User: How does a small helical binder grip a surface where oily side chains lie among charged and polar ones? It has to cover the hydrophobic groups without leaving their neighbors cut off from both water and a bonding partner. My target is a UrcA family protein from Bradyrhizobium, and the design is a 94-residue minibinder.

Target sequence: MALAGLATVSVVFPTAAAELDPIFAAIERHRDLSADYTAAVDISSRLEVGPEFEAADAIAGDRCRALLDHADALIRLEPTTIAGAIALMRYFASLEEWQTPADRCEERDHPTADWHQTFLSTLASALEKKTVQG

Starting binder: MNELEQALKELLVNIAENKLKDDDLTEEEKENLIKFRDLIKNKMTPKNAKTKEGKLEALKEILEFVKEYGKDMGFSDEKIENIAKAIEKVIEQV

The two are predicted to dock like this:
């Protein structure tokens, strides 16, 4: 079943300056990794305990790790334009908990509190620079 | 509201709602977080955004709330500063 939280959100239509901002490609990669993970979980969740389940679960684990590693990089990537900052803010405001990094570690016990602090620091730095374009 | 204002609104609501999930909040911290979330939702509206003055008044009110009550919402000094800085940068763009 498709995730309701990923229902059709129109892609932001960037300007030419925004197309040079690496944040947009990084957001799209995060979307792709999220979809890869949910597809893998959908497969494993339909299987009964056994070797087929264990193989599918291992794939889902690999996708989860890839997603969380990219999410950790994403919260540290400064947008170079106002349009990029807007897209990043709205994107992270829309995420489910499983899509966000465990800050400084991959521990699932502490998934959310520290990533906001890291993200806010990155965002403040980007917005403070007068060369950020809208 | 323009896209930057809307993005800020969504982010601030998300920050407040995520903080409310903490198991160790005092009743005062919960109350202040709810007030913060509700303040954002009630002030950052299309009606208030019809004029530059209305936009600035809404943003300044939210900024003052976070500066005054941020510790009482359970936020660290660093997080309060970063939230305030984000709001201030949006004010500069209004």
């Amino acid at each position: 079943m498709a995730l309701a939280g990923l229902a059709t959100v129109s892609v932001v239509f960037p300007t030419a300056a925004a197309e040079l901002d690496p944040i947009f490609a990084a957001i799209e990669r995060h979307r792709d990794l999220s979809a890869d993970y949910t597809a893998a979980v959908d497969i494993s969740s339909r299987l009964e305990v056994g070797p087929e389940f264990e193989a599918a679960d291992a794939i889902a684990g690999d996708r989860c790790r890839a997603l969380l590693d990219h999410a950790d990089a994403l919260i540290r990537l400064e947008p170079t334009t106002i349009a990029g900052a807007i897209a990043l803010m709205r994107y992270f405001a829309s995420l489910e908990e499983w899509q966000t990094p465990a800050d400084r570690c991959e521990e699932r016990d502490h998934p959310t509190a520290d990533w906001h602090q890291t993200f806010l620091s990155t965002l403040a730095s980007a917005l403070e620079k007068k060369t950020v374009q809208g | 509201m323009n896209e930057l204002e809307q993005a800020l609104k969504e982010l601030l609501v998300n920050i407040a709602e995520n903080k409310l999930k903490d198991d160790d909040l005092t009743e005062e911290e919960k109350e202040n977080l709810i007030k913060f979330r509700d303040l954002i939702k009630n002030k950052m509206t299309p009606k208030n955004a019809k004029t530059k003055e209305g936009k600035l008044e809404a943003l300044k009110e939210i900024l003052e709330f976070v500066k005054e009550y941020g510790k009482d919402m359970g936020f660290s000094d660093e997080k309060i500063e970063n939230i305030a800085k984000a709001i201030e940068k949006v004010i500069e763009q209004v």

Model: Every structure and effect on binding here comes from a model's predictions, and none is measured.

The binder starts with two helices against the site. On its helix 1, E3, L4, A7, L8 and L11 lie over a patch formed by the target's I86, M89 and F119. Binder E10 pairs with target R90, and binder N14, I15 and N18 gather around target H116. From helix 5, binder E78, N82 and K89 follow the target helix that runs from Q117 to E128.

User: What does E10K do as a first step?

Model: The modelled interface deteriorates sharply. Binder E10, on helix 1, forms a salt bridge with target R90, and with lysine there the model cannot place the binder reliably. The likely reason is that an attraction between opposite charges becomes a repulsion between two positive groups. The starting design is kept.

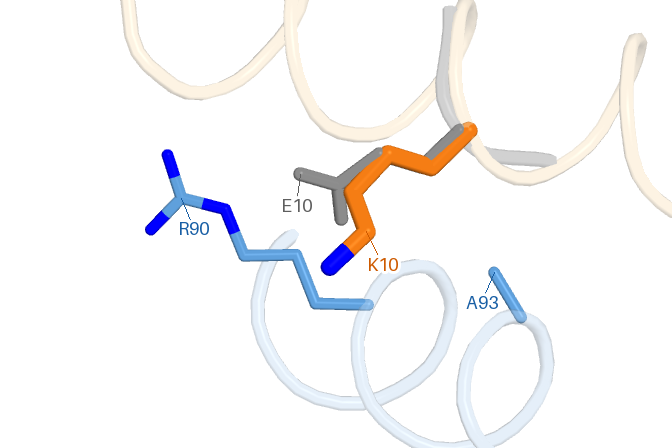
Binder mutation E10K, with the old side chain in gray, the new one in orange, and target R90 and A93 in blue. Here and below, any dashes link polar atoms that lie close in one sampled model; some don't hold up in repeat predictions, and the text doesn't count them.

User: What about another glutamate, with E78A?

Model: The binder is about as likely to bind as before, by the model. Its E78, on helix 5, rests against target Q117 and hydrogen bonds to it. Alanine still touches Q117 but cannot make the bond, which suggests that the bond adds little, perhaps because water serves as well. The mutation is not carried forward.

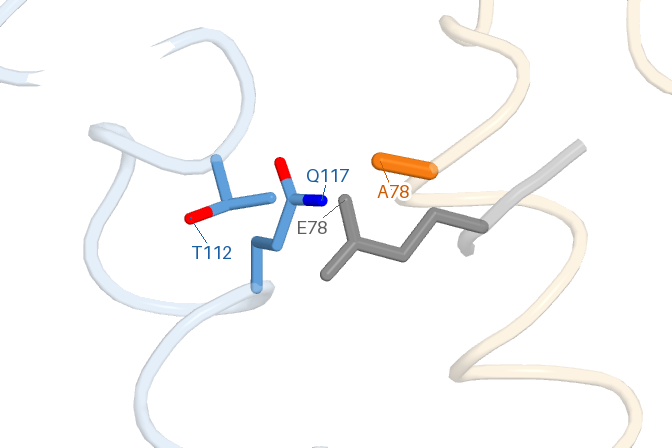
Binder mutation E78A beside target T112 and Q117.

User: And if binder position 10 is made neutral, with E10Q?

Model: The calculation strongly disfavors it. In place of a complex with a salt bridge to target R90, it finds no arrangement it can trust. Glutamine is nearly the size of glutamate and can still hydrogen bond, so the negative charge itself appears to matter, beyond simply avoiding repulsion. The binder keeps E10.

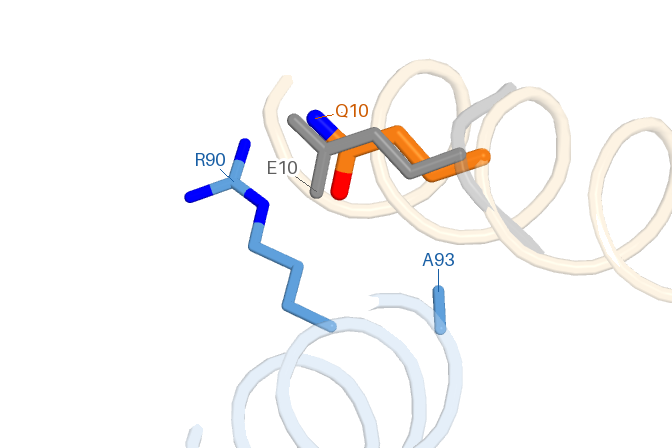
Binder mutation E10Q with target R90 and A93.

User: How does K85I fare?

Model: The modelled interface improves. Binder K85, on helix 5, only grazes target A124, whereas isoleucine settles against both A124 and E128 of the target. A branched hydrocarbon plausibly covers alanine's methyl group better than a flexible, charged lysine does. This becomes the best design so far.

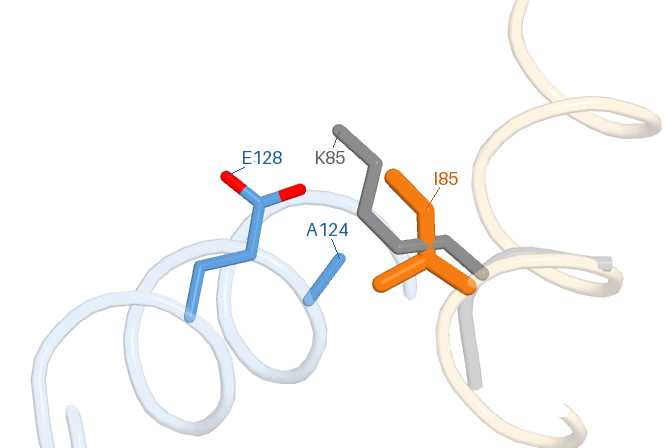
Binder mutation K85I with target A124 and E128.

User: Building on that, what happens with N18S?

Model: This design is more likely to bind, by the model. Binder N18, on helix 1, leans on target H116 and hydrogen bonds to it, while the shorter serine scarcely reaches it. Binder K79 also loses contact with target H116, and binder I85 with target E128. These losses do not explain the gain, although a smaller residue might ease crowding near the histidine. The best design so far now carries K85I and N18S.

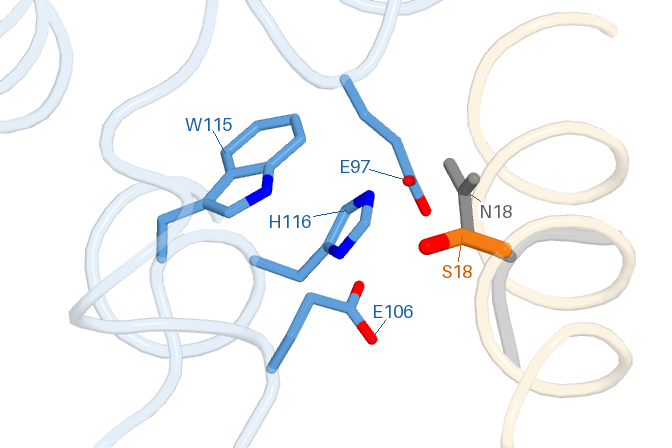
Binder mutation N18S among target E97, E106, W115 and H116.

User: What does L11V do on the same helix?

Model: The modelled interface holds about level. Valine touches target M89 and F119 just as leucine does, so this hydrophobic spot seems to accept either. Elsewhere, binder L4 gains contact with target M89, and binder K89 loses the salt bridge it makes with target E128 in the best design so far. Leucine stays.

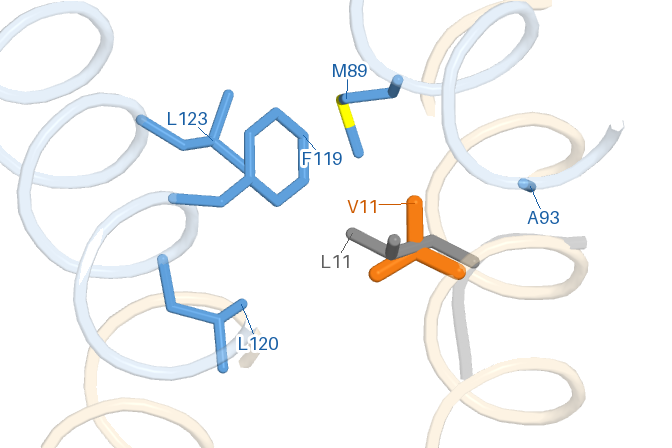
Binder mutation L11V with target M89, A93, F119, L120 and L123.

User: What if that binder lysine is itself replaced, with K89N?

Model: The calculation has no real preference. Binder K89, on helix 5, lies along target L127 and E128 and pairs with the latter's charge. Asparagine retains only L127, and binder I83 and I85 lose their respective contacts with target L120 and A124. The salt bridge therefore looks dispensable, but the mutation brings no gain and is set aside.

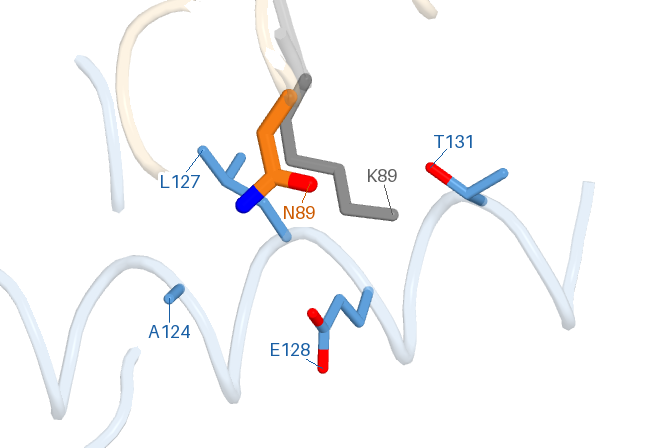
Binder mutation K89N with target A124, L127, E128 and T131.

User: How about S76L, in a binder loop?

Model: By the model, binding is about equally likely. Serine just brushes target Q117, and leucine finds no lasting contact with the target. The bridge from binder K89 to target E128 also drops out. A hydrophobic side chain presumably needs a surface to cover before it can help, and serine is retained.

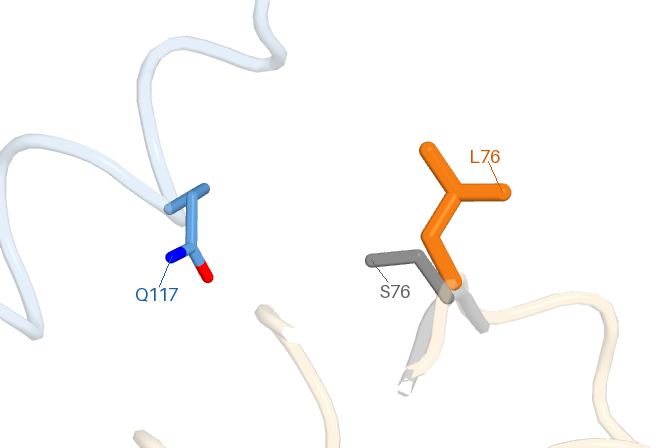
Binder mutation S76L and target Q117.

User: What comes of shortening binder E78, with E78D?

Model: The modelled interface is essentially unchanged. Aspartate keeps the charge but is one carbon shorter, so it gives up the hydrogen bond to target Q117 and hardly meets that residue. As with alanine, the bond seems to matter little. The best design so far stands.

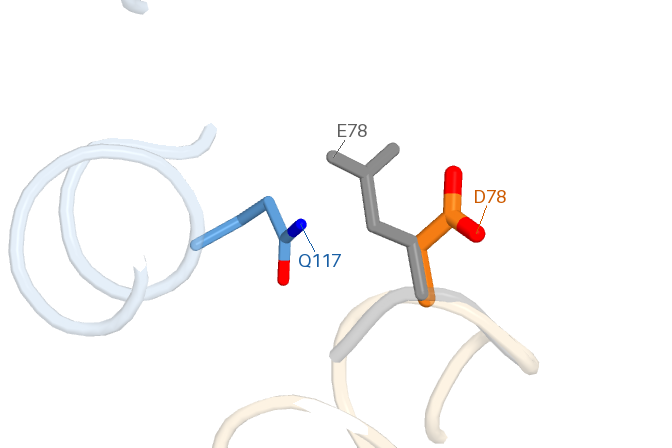
Binder mutation E78D and target Q117.

User: And E3F, near the start of helix 1?

Model: That makes the design far less likely to bind, by the model. Both glutamate and phenylalanine lie against target I86, so the contacts do not account for the drop. The ring may fit poorly, or a negative charge near target R90 may be useful, but both ideas are conjecture. The binder keeps E3.

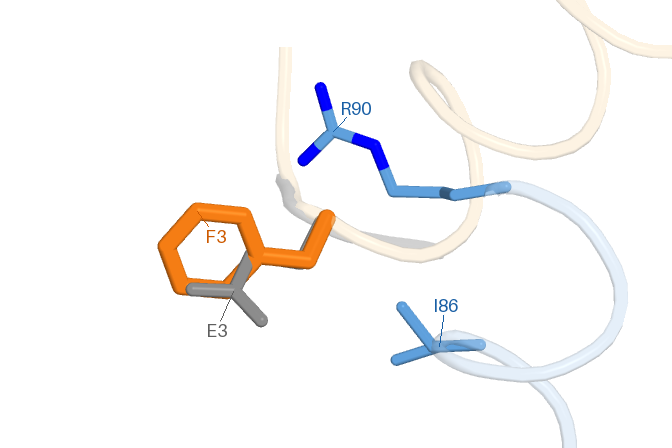
Binder mutation E3F with target I86 and R90.

User: What does I83Y do on helix 5?

Model: The calculation disfavors it. Tyrosine touches target L120 as isoleucine does, and binder K79 gains contact with target Q117. However, binder N14 loses its hydrogen bond to target H116, and binder K89 its bridge to target E128. One reading is that the larger, more polar side chain shifts how the helices sit on the target. Isoleucine stays.

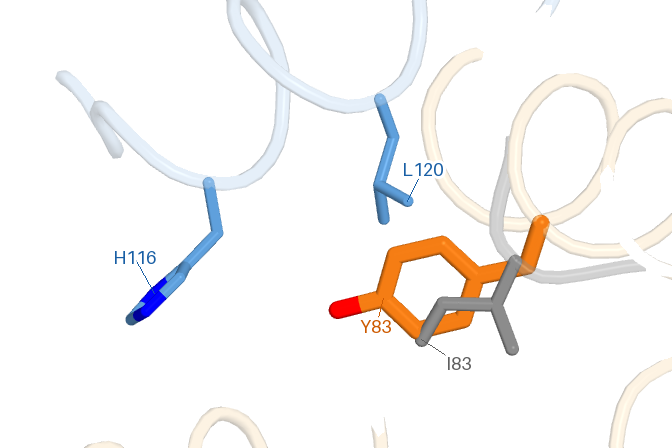
Binder mutation I83Y with target H116 and L120.

User: What is the effect of D23Q?

Model: It is neither favored nor disfavored by the calculation. Binder position 23 lies in a loop, where neither aspartate nor glutamine stays in touch with the target. Its charge seems to contribute little, and the mutation is not adopted.

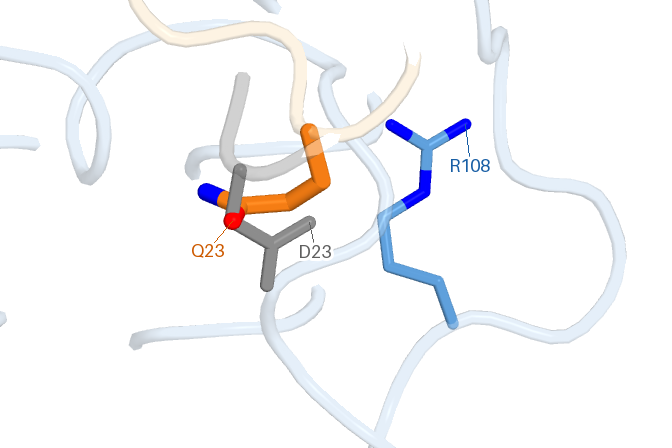
Binder mutation D23Q and target R108.

User: How does A7L turn out?

Model: The modelled interface deteriorates severely. Binder A7, on helix 1, nestles among target I86, M89 and R90, and with leucine no dependable docked structure emerges. Alanine's methyl group probably fills the available room, so a larger side chain would push the helix away however hydrophobic it is. Alanine is kept.

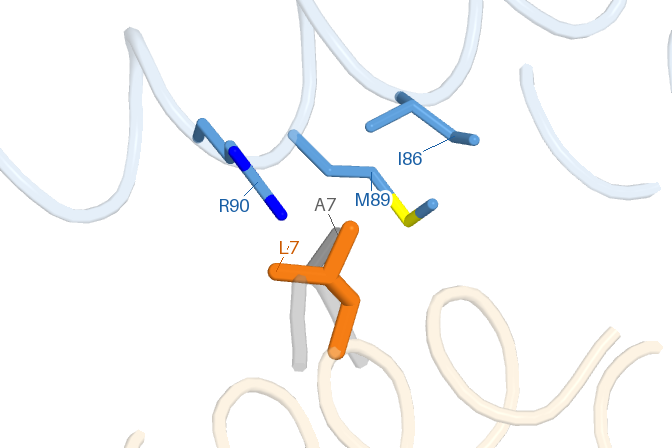
Binder mutation A7L with target I86, M89 and R90.

User: Back on helix 5, what about E78W?

Model: Binding becomes less likely, by the model. Tryptophan still touches target Q117 but lacks glutamate's hydrogen bond, and binder K89 loses its bridge to target E128. Earlier steps give up each of those interactions without harm, so the bulk of the ring is the more plausible cause. The mutation is dropped.

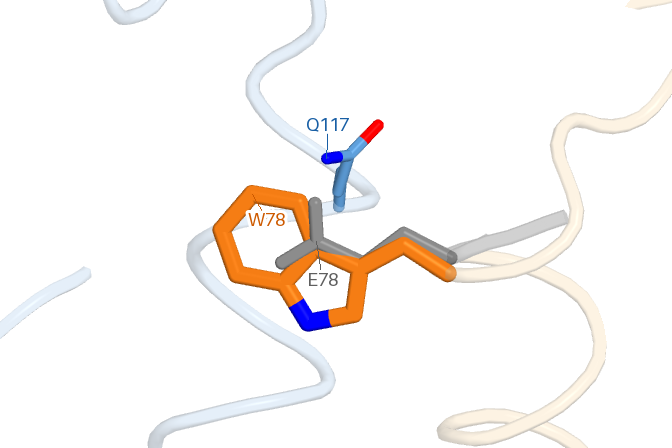
Binder mutation E78W and target Q117.

User: And E78S at the same position?

Model: The modelled interface comes out about the same. Serine makes only glancing contact with target Q117, and the hydrogen bond is gone. Together with alanine, aspartate and tryptophan, this suggests a position that tolerates smaller side chains but not a very large one. The binder retains E78.

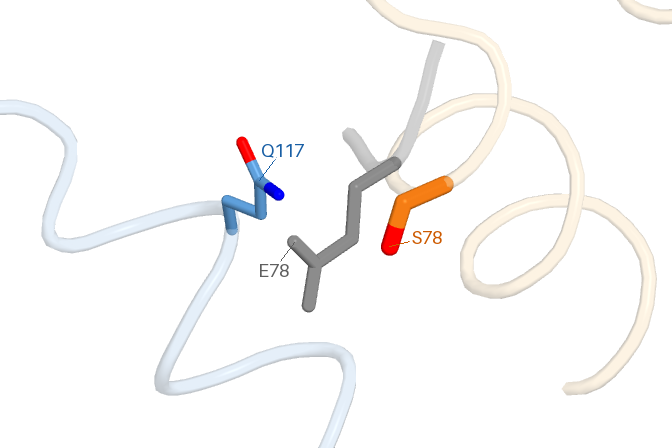
Binder mutation E78S and target Q117.

User: What happens next door, with K79V?

Model: The calculation rates it about even with the best design so far. Binder K79 forms a salt bridge with D114 in a target loop, while valine rests on target Q117 instead. Binder K89 gains contact with target T131 and loses its bridge to E128, and binder N14 loses its bond to target H116. Those last two losses also accompany I83Y, so they alone probably do not explain that result. Lysine stays.

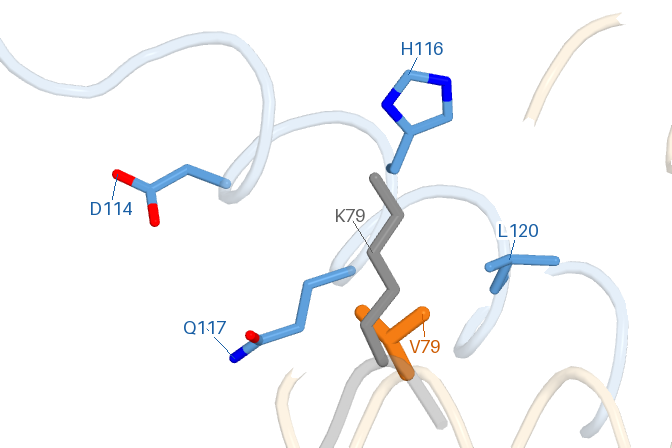
Binder mutation K79V with target D114, H116, Q117 and L120.

User: What does E10K do now that K85I and N18S are present?

Model: It is again heavily disfavored by the calculation. This time the binder can be placed, but its K10 has no bridge to target R90 and only skims target A93. Binder E3 pairs with R90 instead, and binder I85 regains target E128, while binder L8 leaves target M89 and binder K89 loses its salt bridge. The substitute pairing evidently does not make up for the reversed charge, and the binder keeps E10.

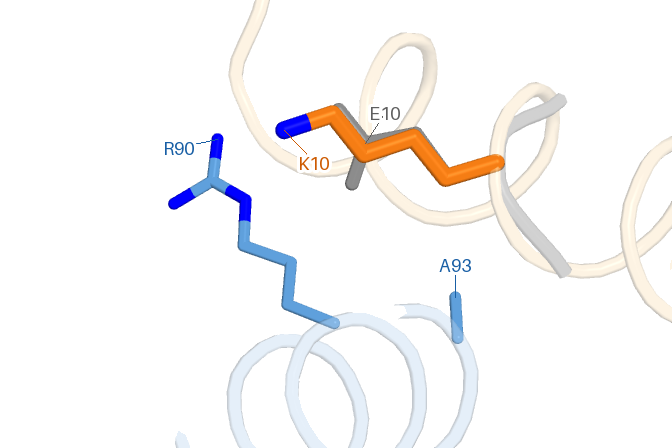
Binder mutation E10K, shown with target R90 and A93.

User: How about an aromatic residue in the loop, with D23Y?

Model: By the model, the design is no more or less likely to bind. Tyrosine, like aspartate and glutamine, makes no persistent contact with the target, so binder position 23 appears to lie outside the working interface. The best design so far is unchanged.

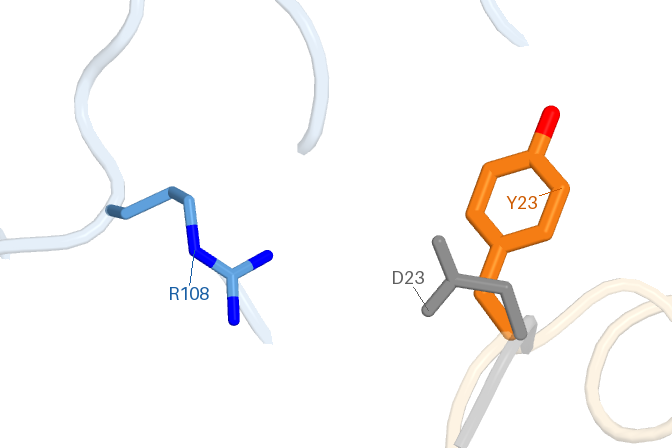
Binder mutation D23Y and target R108.

User: And an aromatic residue on helix 5, with K89F?

Model: The modelled interface improves. Phenylalanine gives up lysine's contact and salt bridge with target E128, keeps target L127 and reaches target I82. Along helix 5, binder K79, N82 and I85 gain contacts with target Q117, A124 and E128, respectively. On helix 1, binder L8 and I15 part from target M89 and H116.

Since asparagine also removes the charge and brings no gain, the benefit probably comes from the ring covering the target's hydrophobic I82 and L127. The mutation is carried forward.

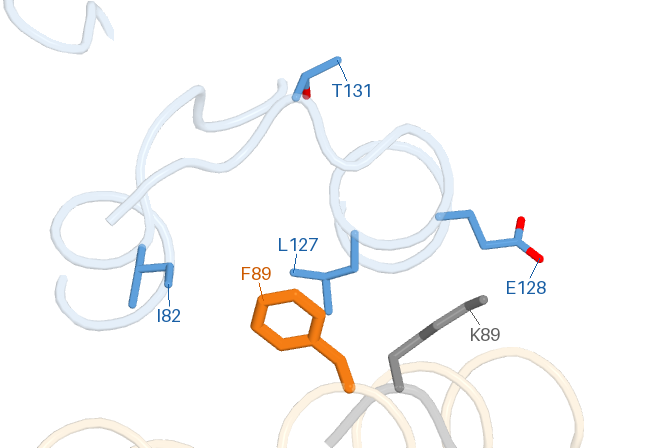
Binder mutation K89F with target I82, L127, E128 and T131.

User: Which design ranks highest overall?

Model: It is the one combining N18S, K85I and K89F. The calculation favors it greatly over the start and predicts its interface with confidence.

Final binder: MNELEQALKELLVNIAESKLKDDDLTEEEKENLIKFRDLIKNKMTPKNAKTKEGKLEALKEILEFVKEYGKDMGFSDEKIENIAIAIEFVIEQV

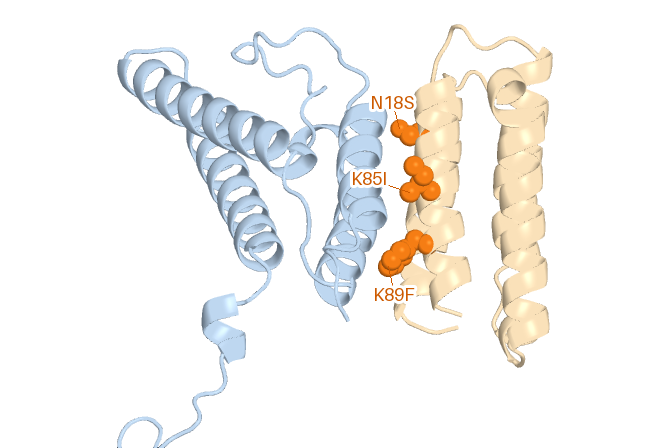
The whole final complex, with the target in pale blue, the binder in pale orange and the side chains that differ from the start as orange spheres.

User: So what does this target want from a binder?

Model: The predictions favor two helices that cover its hydrophobic surface while supplying a negative charge to its R90. On binder helix 1, that means glutamate at position 10 and a small side chain, alanine, at position 7 against target I86, M89 and R90. Binder position 11 accepts leucine or valine over target M89 and F119, and serine is preferred to asparagine at binder position 18. Binder N14 hydrogen bonds to target H116 and the backbone of target A93, though no mutation tests it directly.

On binder helix 5, the model prefers hydrophobic side chains suited to each spot: isoleucine at 83 on target L120, isoleucine at 85 on target A124, and phenylalanine at 89 on target I82 and L127. The side-chain hydrogen bond and salt bridge from binder positions 78 and 79 appear replaceable, and the loop mutations at 23 and 76 make little difference.

The predictions argue most strongly against losing or reversing the charge at binder position 10, putting leucine at 7, or replacing the glutamate at 3 with phenylalanine. They also disfavor bulky rings at binder positions 78 and 83.